Substitutions in a minibinder against a Bacillus CDI immunity protein

The starting design was a helical minibinder of 91 residues that lay with its first two helices against a CDI immunity protein domain-containing protein from Bacillus. All structures and effects on binding described here were computed, and none was measured in an experiment.

Target sequence: MNRILESQQIKESHFPITAFFNVLADSEFLEVIENLSKEVGTAINDVGCTFPCELEPDEESFEGIEFGVIDEEVIVDYPTFYYYLRIACDSYISDFPQYKEKIESLLKVIAQKYNIEEV

Starting design: SNINAPVDEEERREIYRRIDIFFRRLGRLLRLGRRSNINWILYYARRIIYFAKRLKSPQIFEEVLQAVRDNAPPELEEEILEKVRQIIAQN

Modelled complex:
């Protein structure tokens, strides 16, 4: 079951980030979100998420967060990252409401880190 | 994406640029030698192998295997080699 619907994808080049959230197993979702709140990336099979602080010193830096799947990659800005993150988390909470408070706490940490205003 | 789609000269140059980045990241992860890095090692190996198939360059498959032999710690080497061989064999 997809956490992020095709209709919620802003543009085709964002596929790597929607794929990342849609392929996470339910059992690994919380750990991955917690890692994201600490700017720790994850690789799961064909999908990966990399933060700038995880780059080698000799690599060109970037602003944002890099998501990759096989032949595709995209670097998204923090508001775009949070848009997809919120959708995935809300879908997960719908299936597992017992984790709502934990996930909302992690979302708040992330929003504060990137200066994102929540409505 | 279509692995059999033609590759023009500009796309070929871009693929080689991306492969260079992936090999550099792969080599570092292998040298760090942690079991916790195996998912990242295979992630970059899959991306290199995909592009090697796009380029129709089996020599690059051998380069991935050799990078594992040269850099992986002895206790992880054969496990990683077997998994990379499986990735190469996939279509």
């Amino acid at each position: 079951m997809n956490r992020i619907l095709e209709s919620q994808q802003i543009k085709e080049s964002h596929f790597p980030i929607t794929a990342f959230f849609n392929v996470l197993a339910d059992s690994e979702f919380l750990e991955v979100i917690e890692n994201l709140s600490k700017e720790v990336g994850t690789a799961i099979n064909d999908v990966g998420c990399t933060f700038p602080c995880e780059l080698e010193p000799d690599e060109e830096s970037f602003e944002g967060i890099e998501f990759g799947v096989i032949d595709e990659e995209v670097i998204v800005d923090y508001p775009t990252f949070y848009y997809y993150l919120r959708i995935a988390c809300d879908s997960y909470i719908s299936d597992f409401p017992q984790y709502k408070e934990k996930i909302e706490s992690l979302l708040k940490v992330i929003a504060q880190k990137y200066n994102i205003e929540e409505v | 994406s279509n692995i059999n789609a033609p590759v023009d000269e500009e796309e070929r140059r871009e693929i080689y640029r991306r492969i260079d980045i992936f090999f550099r990241r792969l080599g570092r992860l292998l040298r760090l030698g942690r079991r916790s890095n195996i998912n990242w090692i295979l992630y970059y190996a899959r991306r290199i192998i995909y592009f090697a198939k796009r380029l129709k360059s089996p020599q690059i498959f051998e380069e991935v295997l050799q990078a594992v032999r040269d850099n992986a710690p002895p206790e992880l080497e054969e496990e990683i080699l077997e998994k990379v061989r499986q990735i190469i064999a996939q279509n």

From helix 1, the binder's R18, R25 and R28 formed salt bridges with target glutamates. On helix 2, W40 and Y43 covered a glycine-rich target surface around A43, G48 and G68, while R46, R47, Y50 and F51 met target D46 and the stretch from I70 to E73. Substitutions below always refer to the binder, and each design was compared with the running best, initially this one.

The first design, R47Q, was predicted to bind far worse. The arginine had formed a salt bridge with target E73, rested on I70 and hydrogen-bonded to the backbone of I70 and E72. With glutamine, which is shorter and neutral, the binder could not be placed reliably, suggesting a need for charge and reach here.

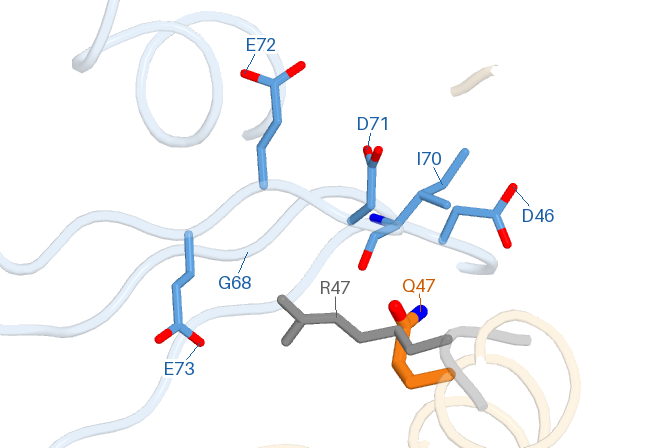
R47Q near target I70, E72 and E73, with the old side chain in gray, the new one in orange and target residues in blue. Only one of the repeated predictions is pictured each time, with dashes for its possible hydrogen bonds; the text follows the consensus of the predictions, so the two can differ.

R18Q+R25W+R28Y was also predicted to be very harmful. These arginines had paired with target E73, with E59 and E66, and with E56, respectively, and no dependable pose remained without them. Removing so much positive charge opposite an acidic surface was the likely cause, though no single substitution could be blamed.

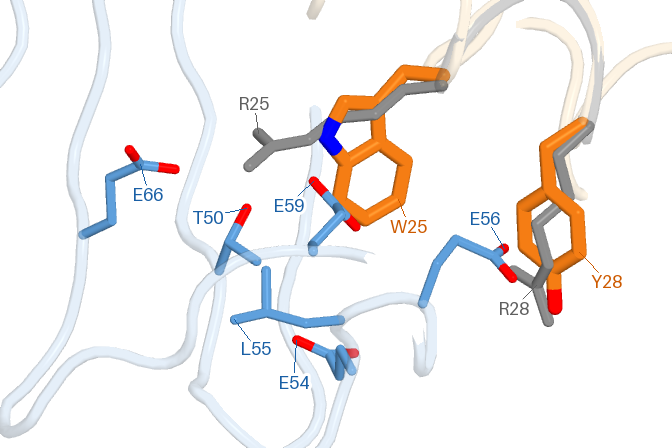
R25W and R28Y, laid onto the earlier pose, near target E56, E59 and E66.

For N39E+Y43D+F51K, predicted binding fell sharply. Binder N39 had touched target A43, Y43 had lain across A43, D46, V47, G48 and G68, and F51 had rested on D71. The new pose was uncertain, but the set removed aromatic packing and put acids near target D46, either of which could have hurt.

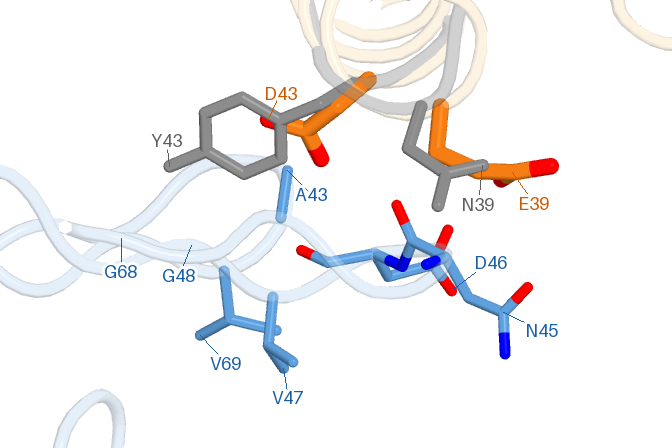
N39E and Y43D, laid onto the earlier pose, near target A43, D46 and G48.

Y50D alone was predicted to make binding much worse. The tyrosine had covered target I70 and D71, and the variant had no convincing placement. Aspartate probably offered the isoleucine too little nonpolar surface while repelling D71.

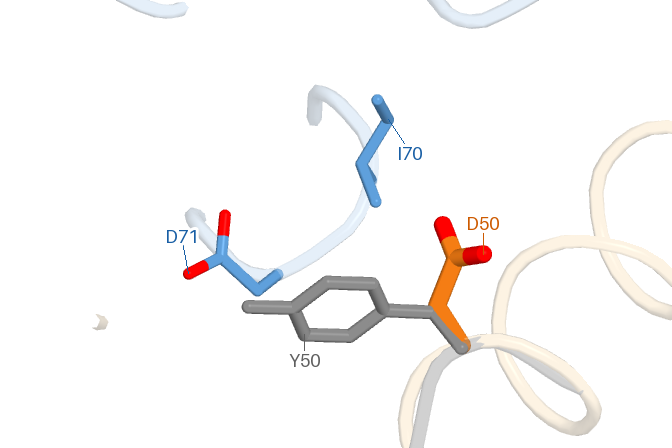
Y50D, laid onto the earlier pose, beside target I70 and D71.

G27R+W40R+Y43F was predicted to bind far better and became the running best. Binder R40 kept the tryptophan's packing on target G41, T42 and A43, gave up that on G48 and C49, and added a salt bridge to E54. F43 retained the tyrosine's packing without its hydrogen bond to the target G68 backbone, and position 27 had no lasting contact before or after. Elsewhere, binder R28 reached target E54 and R31 paired with E56. The added charge pairing plausibly helped, but this design could not apportion the credit.

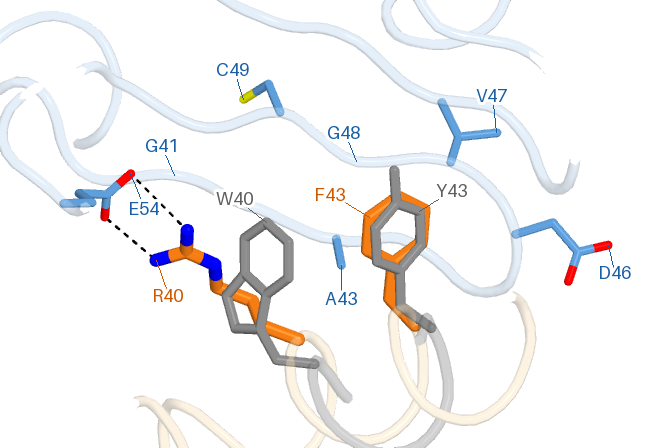
W40R and Y43F among target G41, A43, G48 and E54.

Y44E was predicted to be helpful and was carried forward too. The tyrosine had hydrogen-bonded to target T50, whereas the glutamate made no steady contact, so any benefit was presumably indirect. Binder R24 gained a hydrogen bond to the target D58 backbone, and R28 moved its salt bridge from E56 to E59. Binder R25 lost target E59, and R47 lost its hydrogen bond to I70.

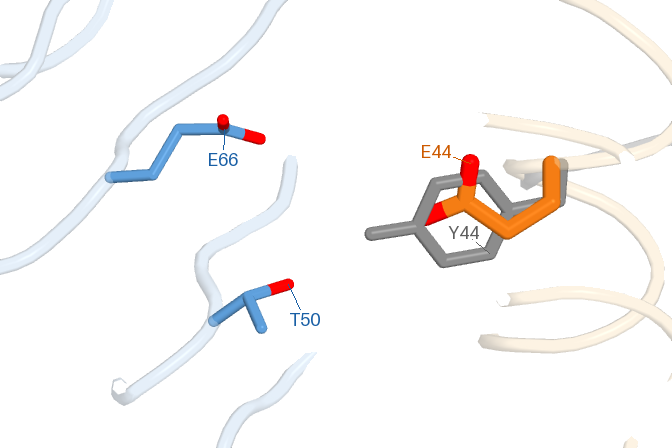
Y44E near target T50 and E66.

On this new running best, A5E+E14D+N37V was predicted to be harmless but no improvement. None of these positions engaged the target consistently with either side chain.

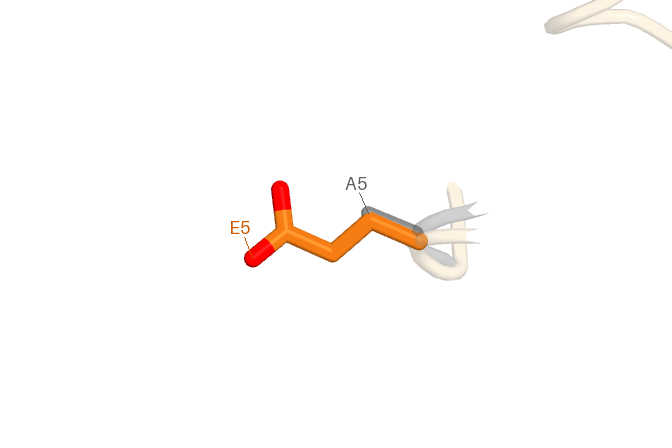
A5E, with no target residue close enough to be drawn.

The prediction for F43H was worse binding. Phenylalanine had by now been packing on target V69 and I70 as well as its earlier partners. Histidine hydrogen-bonded to the target D46 backbone but no longer packed on D46, G68 or I70, and binder R46 also left I70. A smaller, more polar ring apparently covered this patch less well, and the hydrogen bond did not compensate.

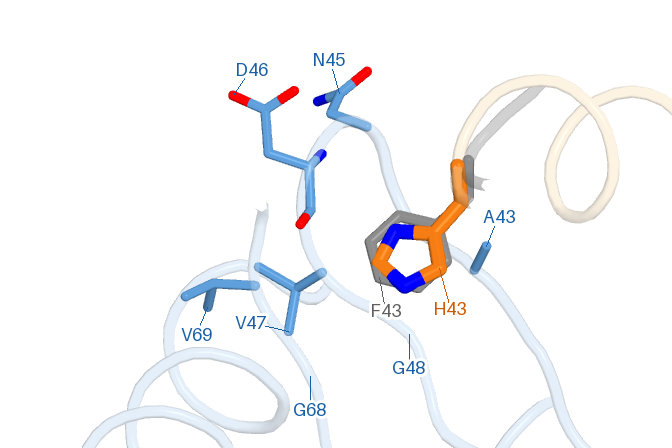
F43H among target A43, D46, V47, G68 and V69.

A5E+N37V+Q86E left predicted binding essentially unchanged. Like the other positions, 86 on helix 4 had no steady contact with the target in either form.

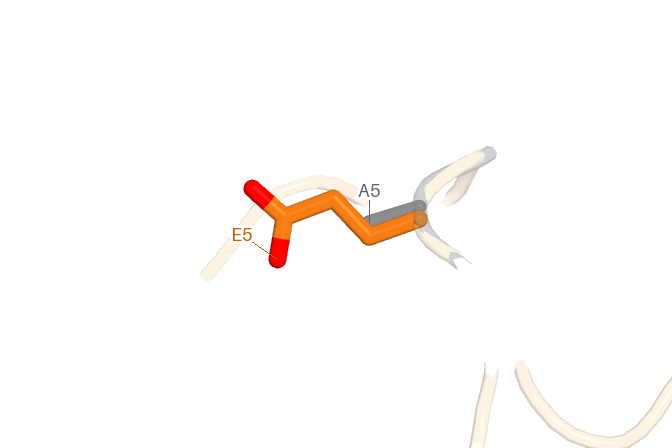
A5E, shown without any target residue in range.

R28G+R46A+R47M was predicted to be severely harmful. The arginines had formed salt bridges with target E59, with D46, and with E66 and E73, respectively, and the variant lacked a trustworthy pose. The result agreed with R47Q, although the other losses may have contributed.

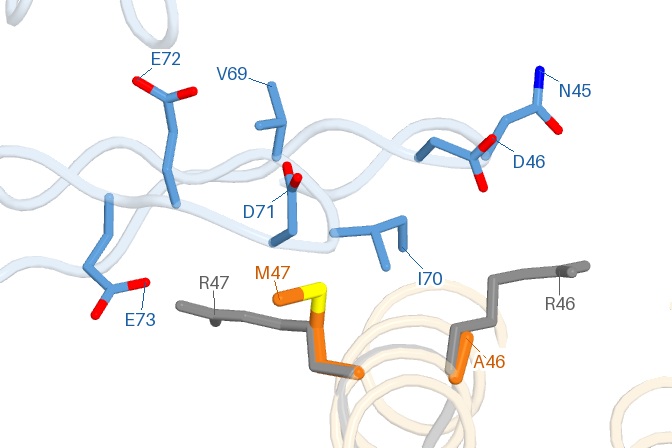
R46A and R47M, laid onto the earlier pose, near target D46, I70 and E73.

Much weaker binding was predicted for R25H+Y50S+F51K. Binder H25 exchanged the salt bridge with target E66 for packing on T50, E54 and L55. S50 only grazed target I70 and D71, and K51 paired with E73 instead of resting on D71. Helix 1 gained some packing but lost its hydrogen bonds to the target backbone at D58 and D71. As with Y50D, uncovering I70 and D71 may have been part of the cost.

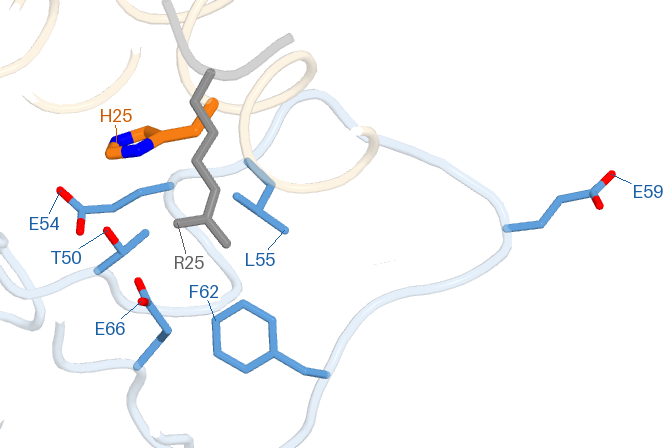
R25H near target T50, E54, L55 and E66.

E14D by itself was predicted to be harmless. It shortened an acidic side chain on helix 1 that had no regular partner on the target, and it found none.

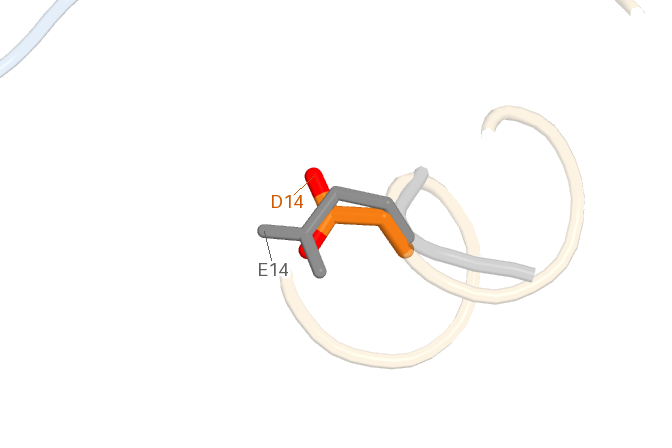
E14D, with no target residue near enough to appear.

V7I made no real difference to predicted binding. Neither of these branched residues held a contact with the target from the binder's opening loop.

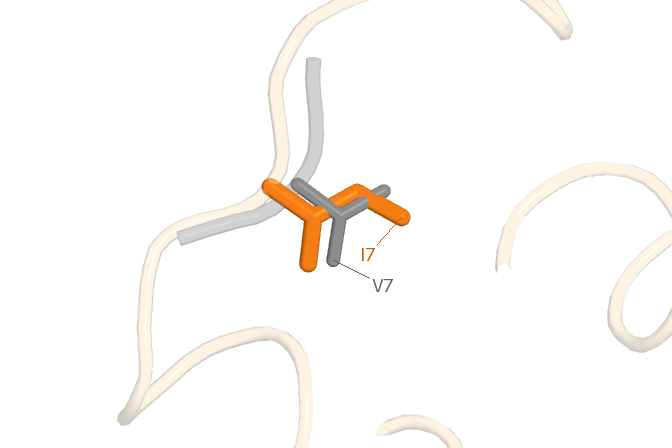
V7I, with no target residue within drawing distance.

R40K+F43Y+R47A was predicted to bind far worse. Lysine kept the salt bridge to target E54 and a hydrogen bond to the G41 backbone, but lost the arginine's packing and its hydrogen bond to C49. Tyrosine no longer reached target G68, V69 or I70. Alanine gave up E66 and E73 and scarcely met I70, while binder R46 lost D46 and I70. Because every design replacing R47 had fared badly, neither the lysine nor the tyrosine could be judged separately.

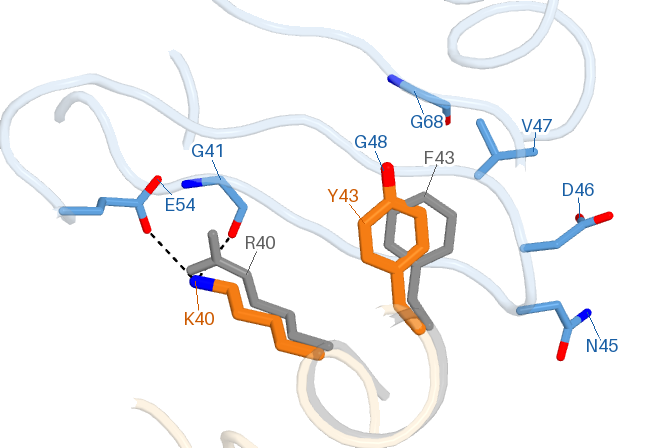
R40K and F43Y near target G41, D46, G48 and E54.

R40L was predicted to be strongly harmful. Leucine still packed on target G41 and T42, but could form neither the salt bridge to E54 nor the backbone hydrogen bonds to G41 and C49. Binder R24, F43 and R46 lost contacts as well. The site therefore seemed to reward a long, charged hydrogen-bond donor, which supported a role for W40R in the earlier gain.

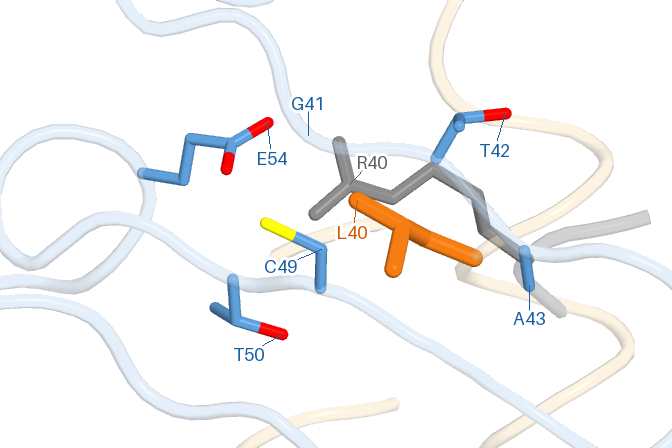
R40L near target G41, T42, C49 and E54.

Predicted binding stayed about level with F61E. This helix 3 position had no sustained target contact either way, although a binding comparison says little about what replacing an aromatic residue does to the binder's own stability.

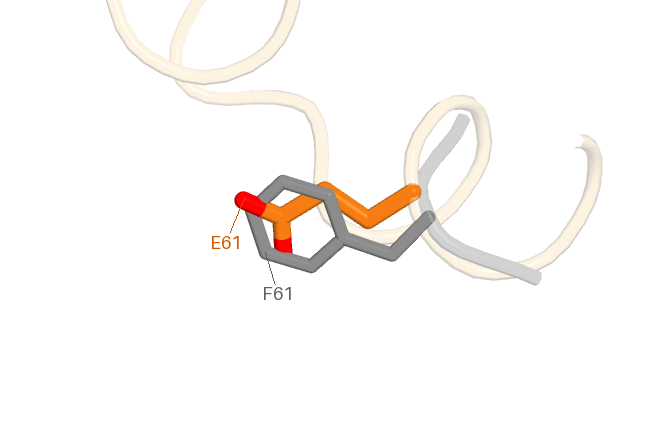
F61E, with no target residue close enough to show.

R46L was predicted to be harmless, and the running best stood. Leucine lost the salt bridge to target D46 but packed on both D46 and I70, while binder F43 slipped off I70. Nonpolar contact evidently could stand in for this charge pair.

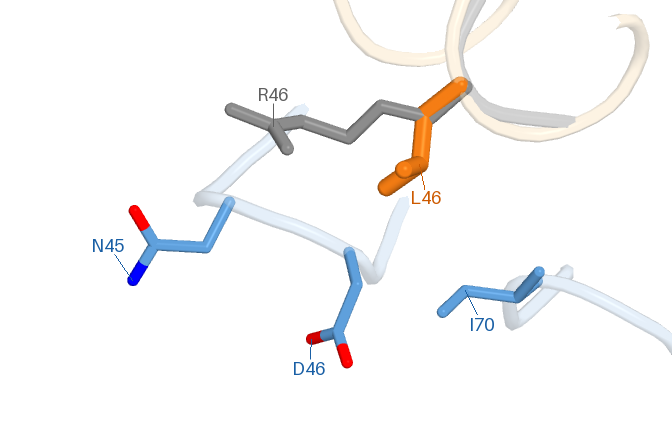
R46L beside target N45, D46 and I70.

With R25K, binding was predicted to be much the same. Lysine preserved the salt bridge to target E66, although binder R47 lost its own link to that glutamate. Either positive side chain seemed adequate here.

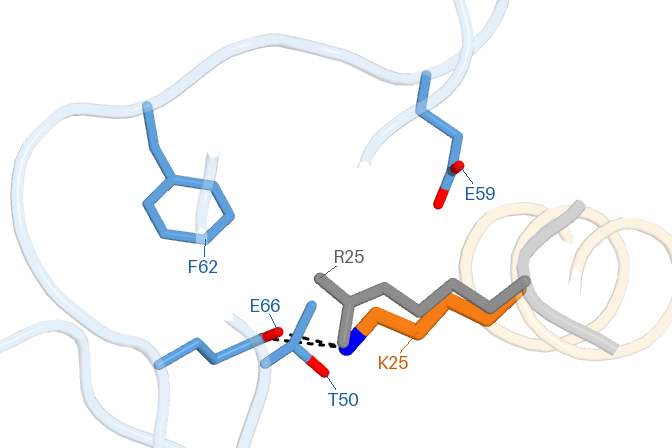
R25K near target E59, F62 and E66.

I21D+E44D+F51Y was predicted to bind much worse. Isoleucine had only brushed target E60, and aspartate placed a like charge beside it. Position 44 remained without a steady contact. Y51 traded packing on target D71 for a hydrogen bond to its backbone, while binder R18 lost its hydrogen bond to that residue. Repulsion and competition for D71 were both plausible causes, and the design did not separate them.

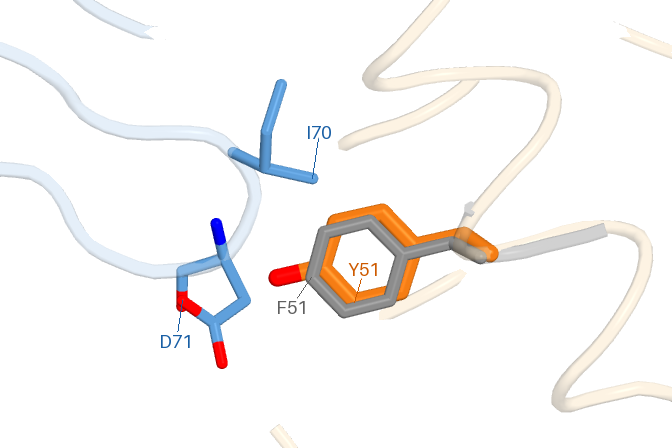
F51Y beside target I70 and D71.

The best design overall carried G27R+W40R+Y43F+Y44E. It had a confidently modelled interface and was predicted to bind far better than the start.

Final design: SNINAPVDEEERREIYRRIDIFFRRLRRLLRLGRRSNINRILFEARRIIYFAKRLKSPQIFEEVLQAVRDNAPPELEEEILEKVRQIIAQN

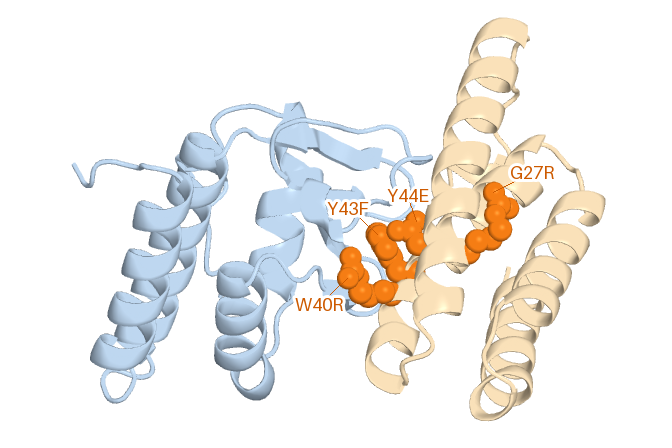
The whole final complex, with the target in pale blue, the binder in pale orange and the side chains that differ from the start as orange spheres.

Overall, the predictions favored a binder that surrounded a compact nonpolar contact with well-placed positive charges. The clearest preferences were for arginine at binder position 40, reaching target E54 and the G41 and C49 backbone, and at 47, reaching E66, E73 and I70. They also favored phenylalanine at 43 over the patch around target V47 and G68, and tyrosine at 50 over I70 and D71. Binder F51 and the helix 1 arginines 18, 24, 25, 28 and 31 completed the interface, though of these only position 25 was varied alone, and it accepted lysine. Position 46 tolerated leucine, and 44 did better with glutamate than with tyrosine. The predictions argued against neutral residues at 40 or 47, smaller polar residues at 43 or 50, and new acids directly facing the target's carboxylates.